# Minibinder variants against PyrI

The target is PyrI, the regulatory subunit of bacterial aspartate carbamoyltransferase.

Target sequence: MINVSKLKKGIIIDHIEAGHGFEIYKELHLNDIDDVVVLLKNIPSKKMKQKDLIKIETDMQIDMTVLGLIDPNVTINFVKNGELCKKISLTLPTVVNGIMTCKNPRCITQYEDVKEIKFYLVNEEKKQYRCEYCDAYTTFIEET

Starting binder sequence: QAAAESAEELDELLEKLNEQDEENDGEFQVIAFDKAKGKVVAANPGSKLFKENYEYITEAFNKFNFGEDDDDEELIKEAFKKAAKKQ

A model of the two together, with the target as the first chain:
């Protein structure tokens, strides 16, 4: 008789706004995972009406800043030794360093080799950030 | 309604599904892969691929039923069952 072993470790990214799951999958490079990854798109949810959900059958480092920029409402559940060991609710980062680029064509960062640019949150609803060098506004995920 | 057998095929499939998601008004979709076993499934509800891989998809999903909203779990299980019956 073959027993299915209990999951020893894993990550569940829940409460993903419907439509954001693919972006999270790409930014976390989940196509490189050797273990099982499940992405559910547009599943029913009582609280959100619809949501996306990702389950990863291994541990990995999660960049909370990147994930919070994509979807600050997600909940990350960490599983260890077959049990839920940690649950994190994200928030929109107030300062972002080294992840975003300035889109102002007149910003000095377009012409100088600036290693890391700080961006400061200025509008939470619009997820707008201000470049430390030129004060231009930008967002991490463009709306078109 | 596709299957991919490699990481490169998976990337191409995911781009197609993302484009179709915008056209399909956000219909329920499942993407499950296990690179170590060479099994990759991306399937719309009601497709032949979803029905043929129903046990694999549901087993992969059910391994991780920790700490999430219990009400959503039942809704999701019903969505899987409905998708398996869709023609």
């Amino acid at each position: 008789m073959i027993n299915v072993s209990k999951l020893k470790k894993g990550i569940i990214i829940d409460h993903i706004e419907a439509g954001h799951g693919f972006e999270i999958y790409k930014e976390l490079h989940l196509n490189d995972i050797d273990d099982v990854v499940v992405l559910l798109k547009n599943i029913p949810s009582k609280k959100m009406k619809q949501k996306d959900l990702i389950k990863i059958e291994t541990d990995m480092q999660i960049d909370m800043t990147v994930l919070g920029l994509i979807d600050p409402n997600v909940t990350i559940n960490f599983v260890k030794n077959g049990e839920l060991c940690k649950k994190i609710s994200l928030t929109l980062p107030t300062v972002v360093n080294g992840i975003m680029t300035c889109k102002n064509p007149r910003c000095i960062t377009q012409y100088e080799d600036v290693k890391e640019i700080k961006f400061y949150l200025v509008n939470e609803e619009k997820k707008q950030y201000r470049c430390e060098y030129c004060d231009a506004y930008t967002t991490f995920i463009e709306e078109t | 309604q596709a299957a991919a057998e490699s990481a490169e095929e998976l990337d191409e499939l995911l781009e197609k599904l993302n484009e179709q998601d915008e056209e399909n008004d956000g219909e329920f979709q499942v993407i499950a892969f296990d690179k170590a076993k060479g099994k990759v499934v991306a399937a719309n509800p009601g497709s032949k691929l979803f029905k043929e891989n129903y046990e694999y998809i549901t087993e992969a999903f059910n391994k991780f039923n920790f700490g999430e909203d219990d009400d959503d779990e039942e809704l999701i299980k019903e969505a899987f069952k409905k998708a398996a019956k869709k023609q």

All structures and outcomes here are computed predictions, and no affinity has been measured.

## 1. Ala60Asn and Phe64Ala

Binder Ala60, in helix 2, only grazes target Val36 and Val38. In the following loop, Phe64 rests against target Leu7, Ile12, Lys55, Ile56 and Glu57, and its backbone hydrogen-bonds to Lys55.

The variant is predicted to weaken binding, so the starting design remains the parent sequence, the best so far. No reliable pose emerges. Alanine probably leaves the ring's space unfilled, though Asn60 may contribute too.

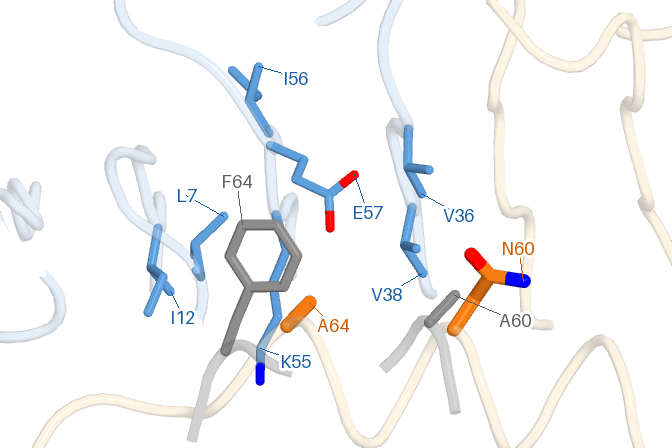
Phe64Ala and Ala60Asn laid onto the parent's pose near target Ile12, Val38 and Lys55, with old side chains gray, new ones orange and target residues blue. Here and below, any dashes link polar atoms that lie close in one sampled model; the discussion ignores those that don't recur across predictions.

## 2. Phe28Asn, Gly67Asp and Asp72Gln

In the binder's loops, Phe28 contacts target Ile43 and Gly67 brushes target Leu84. Asp72, in helix 3, forms a salt bridge with target Lys51 and hydrogen bonds with Ser45 and the Lys46 backbone.

Together these are predicted to impair binding severely, and none is kept. The complex cannot be modelled with confidence, but losing both a hydrophobic contact and a charge pair is a plausible cause.

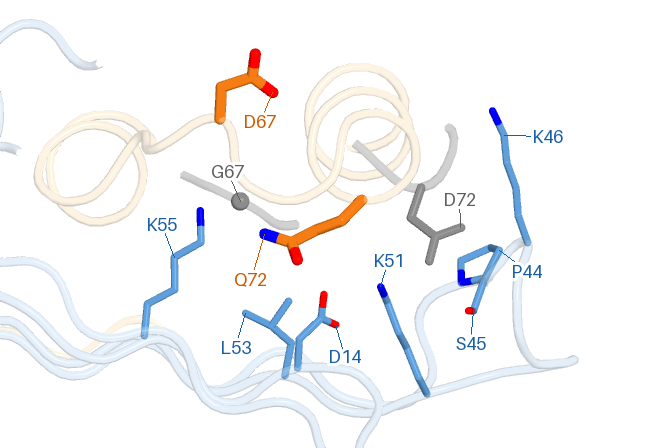
Asp72Gln and Gly67Asp, with target Ser45, Lys46 and Lys51.

## 3. Gly26Pro and Phe64Leu

The backbone of binder loop residue Gly26 hydrogen-bonds to target Asn42, while Phe64 occupies the patch around target Leu7, Ile12 and Lys55.

Predicted binding is essentially unchanged, and the parent sequence stands. Pro26 trades the hydrogen bond for packing against Asn42. Leu64 loses Ile12 but holds the other contacts, suggesting that this site does not require an aromatic ring.

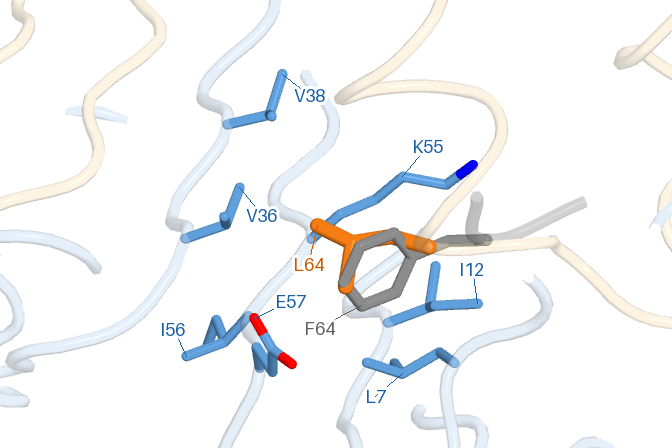
Phe64Leu among target Leu7, Ile12, Lys55 and Glu57.

## 4. Asp69Gln, Asp72Ser and Ile76Glu

Binder loop residue Asp69 hydrogen-bonds to target His15 and pairs with Lys47. In helix 3, Asp72 engages target Ser45, Lys46 and Lys51, and Ile76 touches target Ile43.

This combination is predicted to weaken binding and is dropped. Gln69 finds no lasting partner, and Ser72 keeps just a hydrogen bond to Lys51. Glu76 forms salt bridges with target Lys51 and Lys55 but sits near the like-charged Asp14. Binder Phe61 and Phe64 also lose their backbone bonds to Lys55, so the new charge pairs may come at the expense of existing contacts.

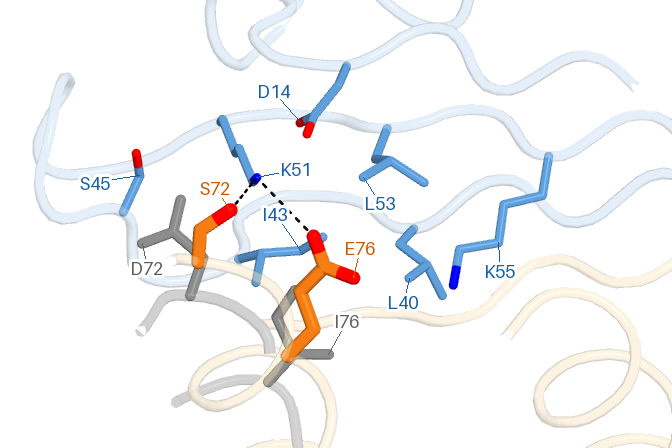
Ile76Glu and Asp72Ser near target Asp14, Lys51 and Lys55.

## 5. Leu14Phe and Ala36His

Leu14, in binder helix 1, leans on target Tyr25. Loop residue Ala36 shares a backbone hydrogen bond with target Asp34.

The pair is predicted to leave binding about where it was, and is not adopted. Phe14 reaches target Phe22 as well as Tyr25, and His36 adds packing on target Asp34 and Asp35 and a hydrogen bond to the latter. Why these extra contacts bring no gain is unclear.

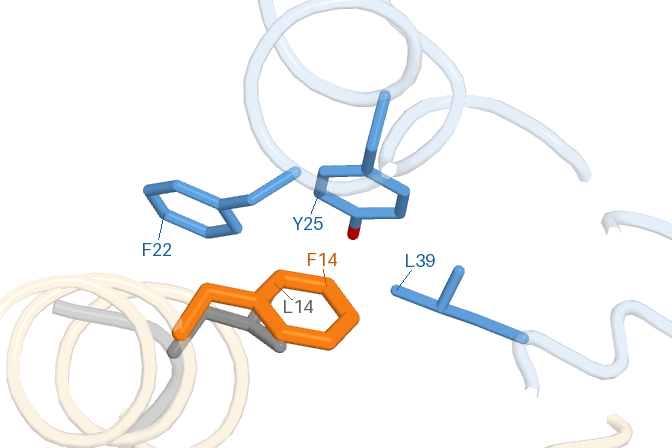
Leu14Phe beside target Phe22, Tyr25 and Leu39.

## 6. Ala36Ile and Ile76Asn

Binder Ala36 binds target Asp34 through its backbone, and Ile76 makes a nonpolar contact with target Ile43.

These substitutions are predicted to impair binding and are discarded. With no dependable pose, the cause is uncertain: asparagine is a poor partner for Ile43, and a branched hydrophobic residue may not suit the target's acidic loop.

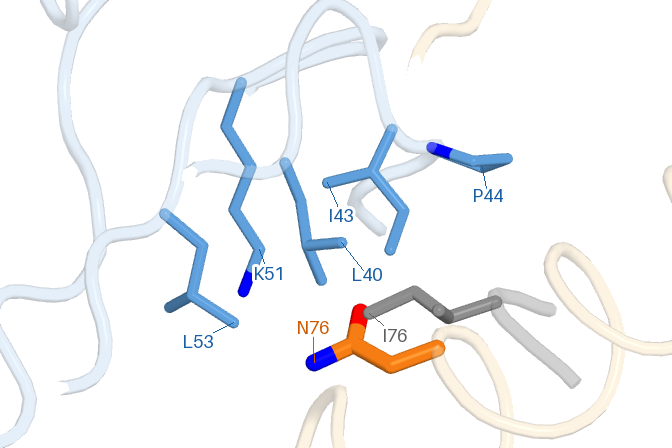
Ile76Asn near target Leu40, Ile43 and Pro44.

## 7. Asn18Phe, Val30Met and Ile76Val

Asn18, in binder helix 1, lies against target Phe22. Val30, in strand 1, contacts target Leu40, and Ile76 contacts target Ile43.

Binding is predicted to weaken, leaving the parent sequence in place. The binder's placement becomes uncertain. All the new side chains are hydrophobic, so shape may be the issue, with too much bulk at 18 or 30 or too little reach at 76.

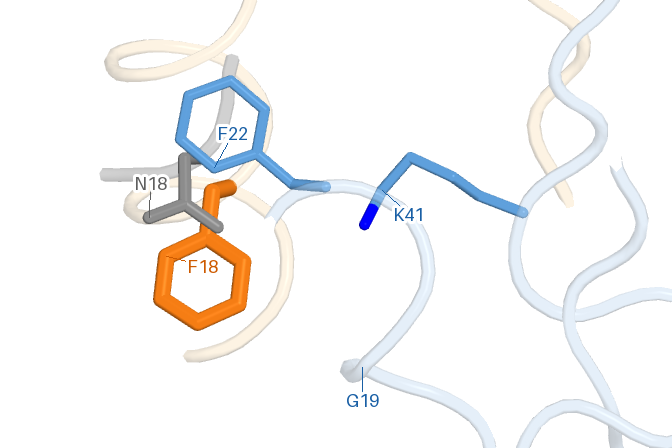
Asn18Phe near target Gly19, Phe22 and Lys41.

## 8. Gln29Lys and Asp69Gln

Gln29, in the binder's strand, pairs backbone to backbone with target Lys41. Asp69 interacts with target His15 and Lys47.

Predicted binding neither improves nor worsens appreciably, and the parent sequence is retained. Lys29 preserves the strand pairing, which does not use the side chain. Gln69 gives up both partners and only skims target Asp14, so the Asp69 contacts appear dispensable.

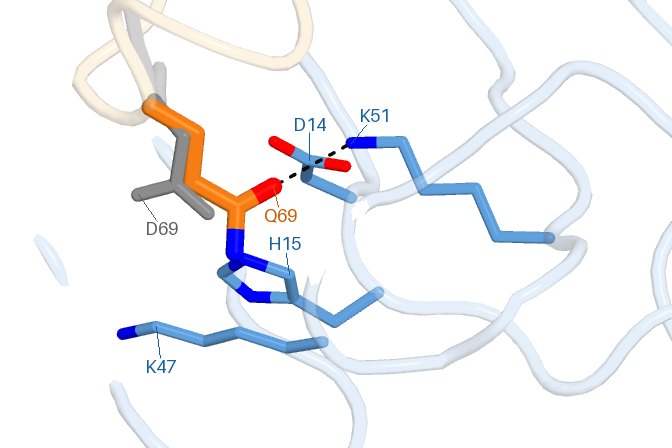
Asp69Gln near target Asp14, His15 and Lys47.

## 9. Asp11Leu and Asp72His

Asp11, in binder helix 1, hydrogen-bonds to target Asn31. Asp72 ties helix 3 to target Ser45, Lys46 and Lys51.

The variant is predicted to weaken binding sharply and is set aside, with no credible pose. Leucine's side chain cannot hydrogen-bond, and histidine offers Lys51 no negative charge. Either loss could matter.

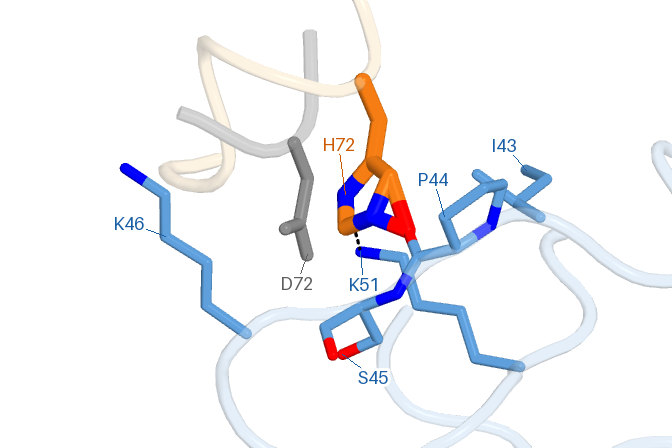
Asp72His near target Ser45, Lys46 and Lys51.

## 10. Gln29Lys and Asp72Asn

Binder Gln29 makes its backbone bond with target Lys41, and Asp72 holds the salt bridge to target Lys51.

Here the substitutions are predicted to impair binding greatly, and neither is kept. No trustworthy complex forms. Since Gln29Lys is tolerated in variant 8, suspicion falls on Asp72Asn. Asparagine is nearly the shape of aspartate but neutral, which suggests that the charge itself matters.

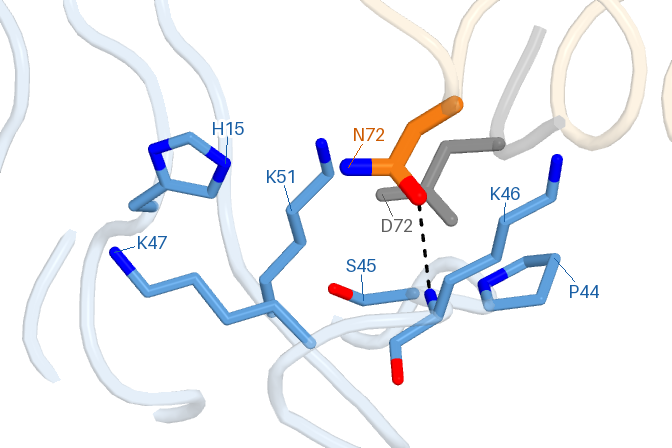
Asp72Asn near target Ser45, Lys47 and Lys51.

## 11. Ile31Ser and Phe64Gln

Ile31, in the binder's strand, meets target Leu39 through both backbone and side chain. Phe64 covers the patch that includes target Leu7 and Ile12.

This pair is predicted to weaken binding substantially, so the parent sequence continues. The pose is unresolved. Both substitutions put polar groups against hydrophobic surface, which probably costs packing, and serine also favors a strand less than isoleucine does.

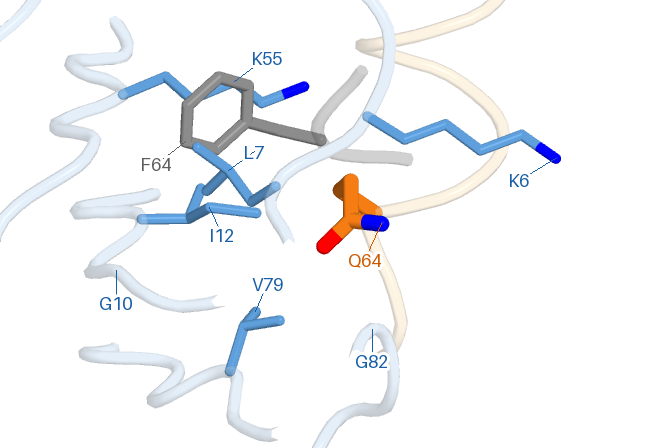
Phe64Gln near target Leu7, Ile12 and Lys55.

## 12. Val30Ile, Phe61Glu and Phe66Asn

Binder Val30 and the helix 2 residue Phe61 both touch target Leu40, and Phe61 also lies along and backbone-bonds to target Lys55. Loop residue Phe66 rests on target Val79 and Gly82.

The set is predicted to impair binding heavily and is not carried forward. No firm pose is available to inspect, but replacing both rings with polar groups seems a likelier cause than the modest change at 30.

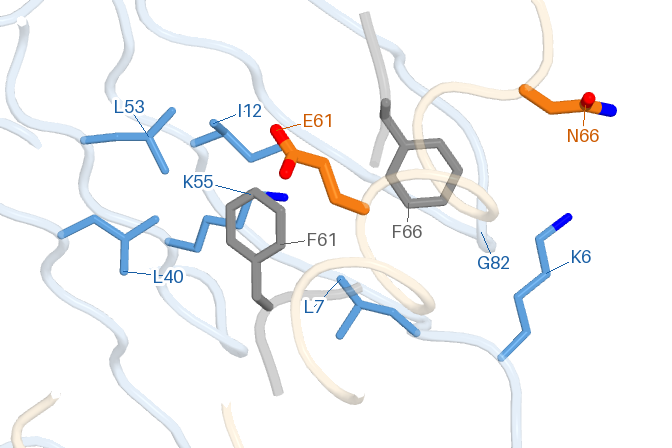
Phe61Glu and Phe66Asn laid onto the parent's pose, near target Leu40, Lys55 and Gly82.

## 13. Lys63Arg and Glu73Asn

Lys63, in binder helix 2, forms a salt bridge with target Glu57. Glu73, in helix 3, has no consistent contact with the target.

The variant is predicted to strengthen binding and becomes the parent sequence. Arg63 keeps the salt bridge and also packs against Glu57, perhaps helped by its broad, flat guanidinium group. Nearby, binder Phe64 exchanges target Ile56 for Gly10 and Val79, and Phe66 reaches target Leu84. Asn73 stays clear of the target, though an indirect contribution cannot be excluded.

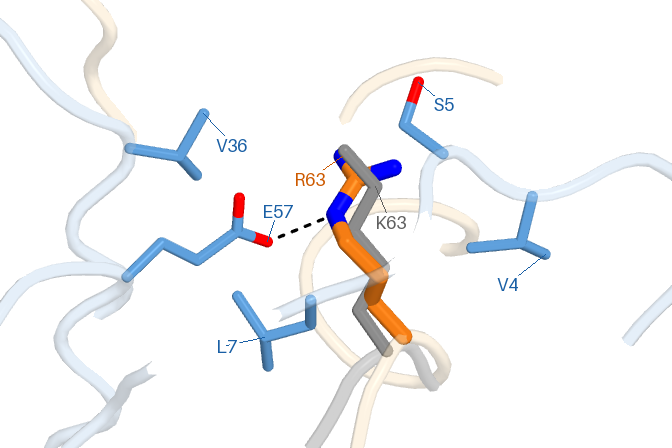
Lys63Arg near target Leu7, Val36 and Glu57.

## 14. Phe64Gln and Asp72Ala

In the new parent sequence, Phe64 contacts target Leu7, Gly10, Ile12, Lys55, Glu57 and Val79. Asp72 still engages target Ser45, Lys46 and Lys51.

Binding is predicted to weaken drastically, and both substitutions are dropped. The model settles on no convincing pose, probably because a hydrophobic anchor and a charged one disappear together.

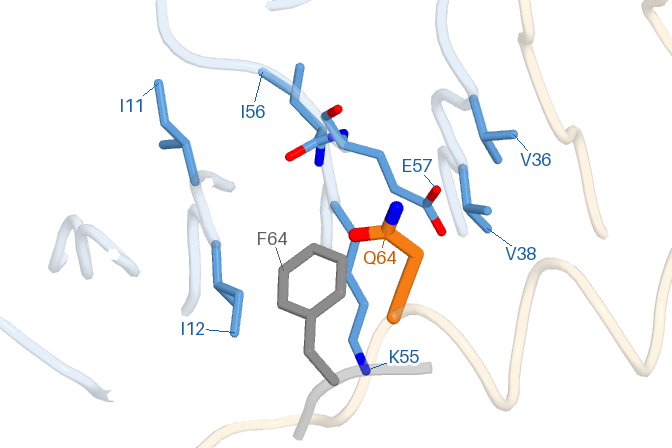
Phe64Gln laid onto the parent's pose, near target Ile12, Lys55 and Glu57.

## 15. Phe28Met, Ile31Leu and Phe64Leu

Binder Phe28 touches target Ile43, Ile31 pairs with and lies against target Leu39, and Phe64 fills the site around target Ile12.

Together they are predicted to improve binding, and all three enter the parent sequence. Met28 and Leu31 keep their predecessors' partners. Leu64 no longer packs against target Leu7 or Lys55 but retains its other contacts, including the backbone bond. Target Asn42 now hydrogen-bonds to binder Asp21 instead of Gly26. A subtly better hydrophobic fit is possible, but the contacts do not single out a cause, and Phe64Leu brings no gain in variant 3.

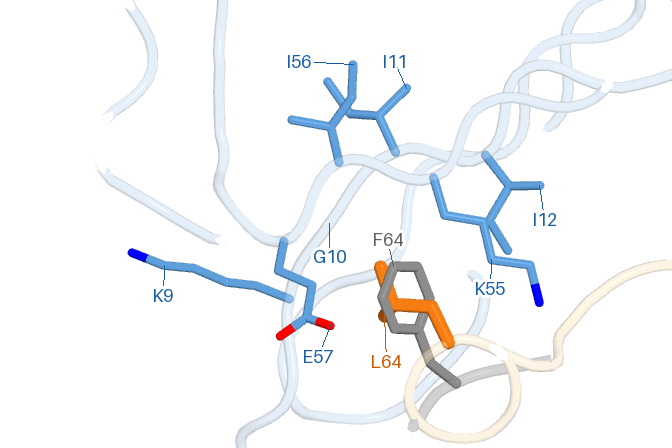
Phe64Leu near target Gly10, Ile12 and Glu57.

## 16. Glu15Lys and Leu75Ile

Glu15, in binder helix 1, contacts target Phe22 and forms a salt bridge with Lys26. Leu75, in helix 3, sits on target Pro44.

This variant is predicted to impair binding, and the parent sequence holds. Lys15 loses the salt bridge and scarcely reaches Phe22. Ile75 adds target Lys46, while binder Leu64 loses its backbone bond to target Lys55. The charge reversal near Lys26 is a plausible cause, though it is not tested alone.

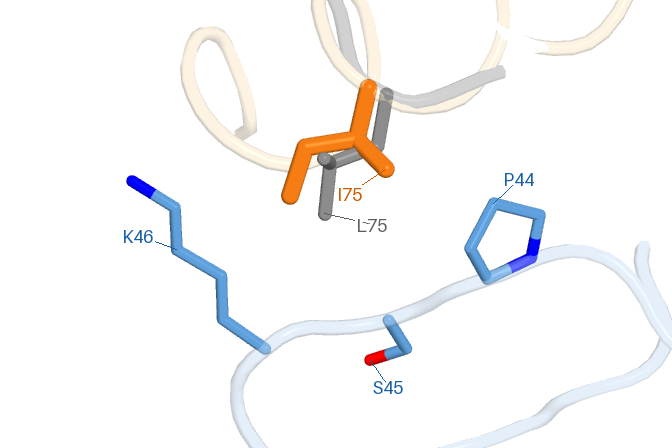
Leu75Ile beside target Pro44, Ser45 and Lys46.

## 17. Phe33Tyr and Phe66Trp

Phe33, in the binder's strand, rests against target Tyr25 and Val37 and shares a backbone bond with Val37. Phe66 covers target Val79, Gly82 and Glu83.

The two substitutions are predicted to weaken binding and are not kept. Tyr33 adds a hydrogen bond to the target Leu30 backbone, and Trp66 trades Glu83 for target Lys6 and Ile12. Binder Leu64, however, loses target Gly10, Val79 and its backbone bond to Lys55. The larger tryptophan may be displacing its neighbor.

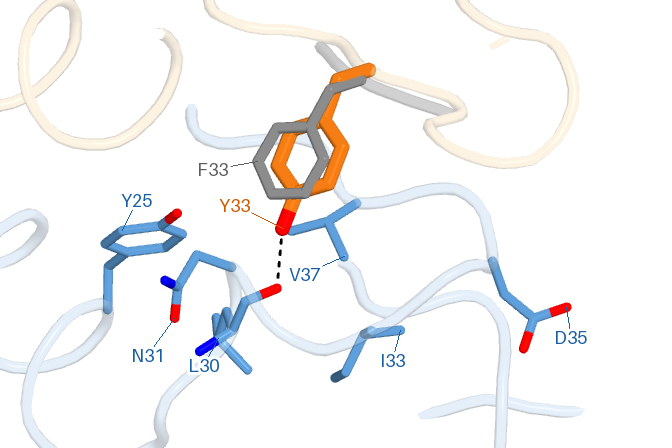
Phe33Tyr near target Tyr25, Leu30 and Val37.

## 18. Asn18Glu and Phe33Met

Binder Asn18 hydrogen-bonds to target Lys41 in the current parent sequence, and Phe33 contacts target Tyr25 and Val37.

The pair is predicted to strengthen binding and is carried forward. Glu18 gives up the Lys41 bond and packs against target Phe22, a contact that binder Glu15 loses. Met33 keeps only the backbone bond to Val37, while binder Leu31 now reaches Tyr25. The slimmer methionine may let this region repack, but neither substitution can be credited separately.

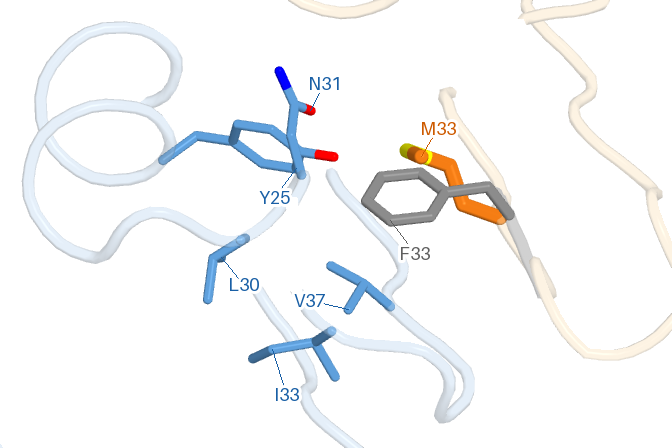
Phe33Met near target Tyr25, Ile33 and Val37.

## The final design

Variant 18 is the best overall and is predicted to improve binding greatly over the start. Its interface is modelled with confidence, and it carries Asn18Glu, Phe28Met, Ile31Leu, Phe33Met, Lys63Arg, Phe64Leu and Glu73Asn.

Final binder sequence: QAAAESAEELDELLEKLEEQDEENDGEMQVLAMDKAKGKVVAANPGSKLFKENYEYITEAFNRLNFGEDDDDNELIKEAFKKAAKKQ

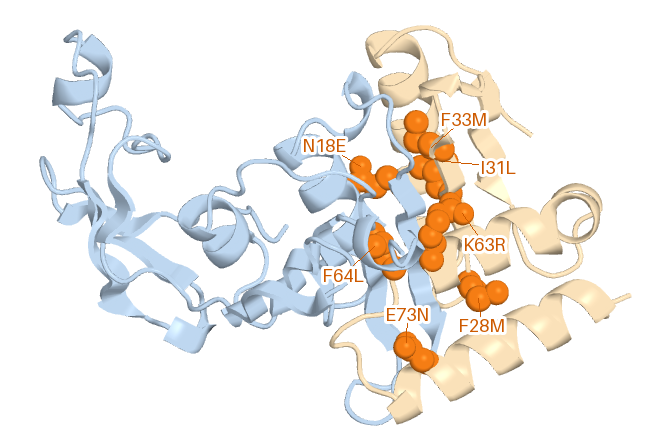
The final complex, with the target pale blue, the binder pale orange and side chains that differ from the start as orange spheres.

## What PyrI wants from a binder

The predictions favor a binder strand whose residues 29, 31 and 33 pair through the backbone with target Lys41, Leu39 and Val37. Around it they favor hydrophobic side chains: Leu14 and Leu31 against target Tyr25, Met28 and Ile76 against target Ile43, and Val30, Phe61 and Phe80 against target Leu40. Leucine or phenylalanine suits position 64, beside target Ile12, with Phe66 over target Val79.

Among charged residues, the best support is for Asp72, facing target Ser45 and Lys51. Every variant that replaces it is predicted to weaken binding, including the one with neutral asparagine. Arginine at 63 appears to suit target Glu57, whereas Asp69 seems optional.

The predictions disfavor polar residues at the hydrophobic positions, small ones at 64, and changes that disturb the backbone bonds to target Lys55. Extra bulk or new contacts do not reliably help. Because every variant combines substitutions, these position-by-position preferences remain inferences.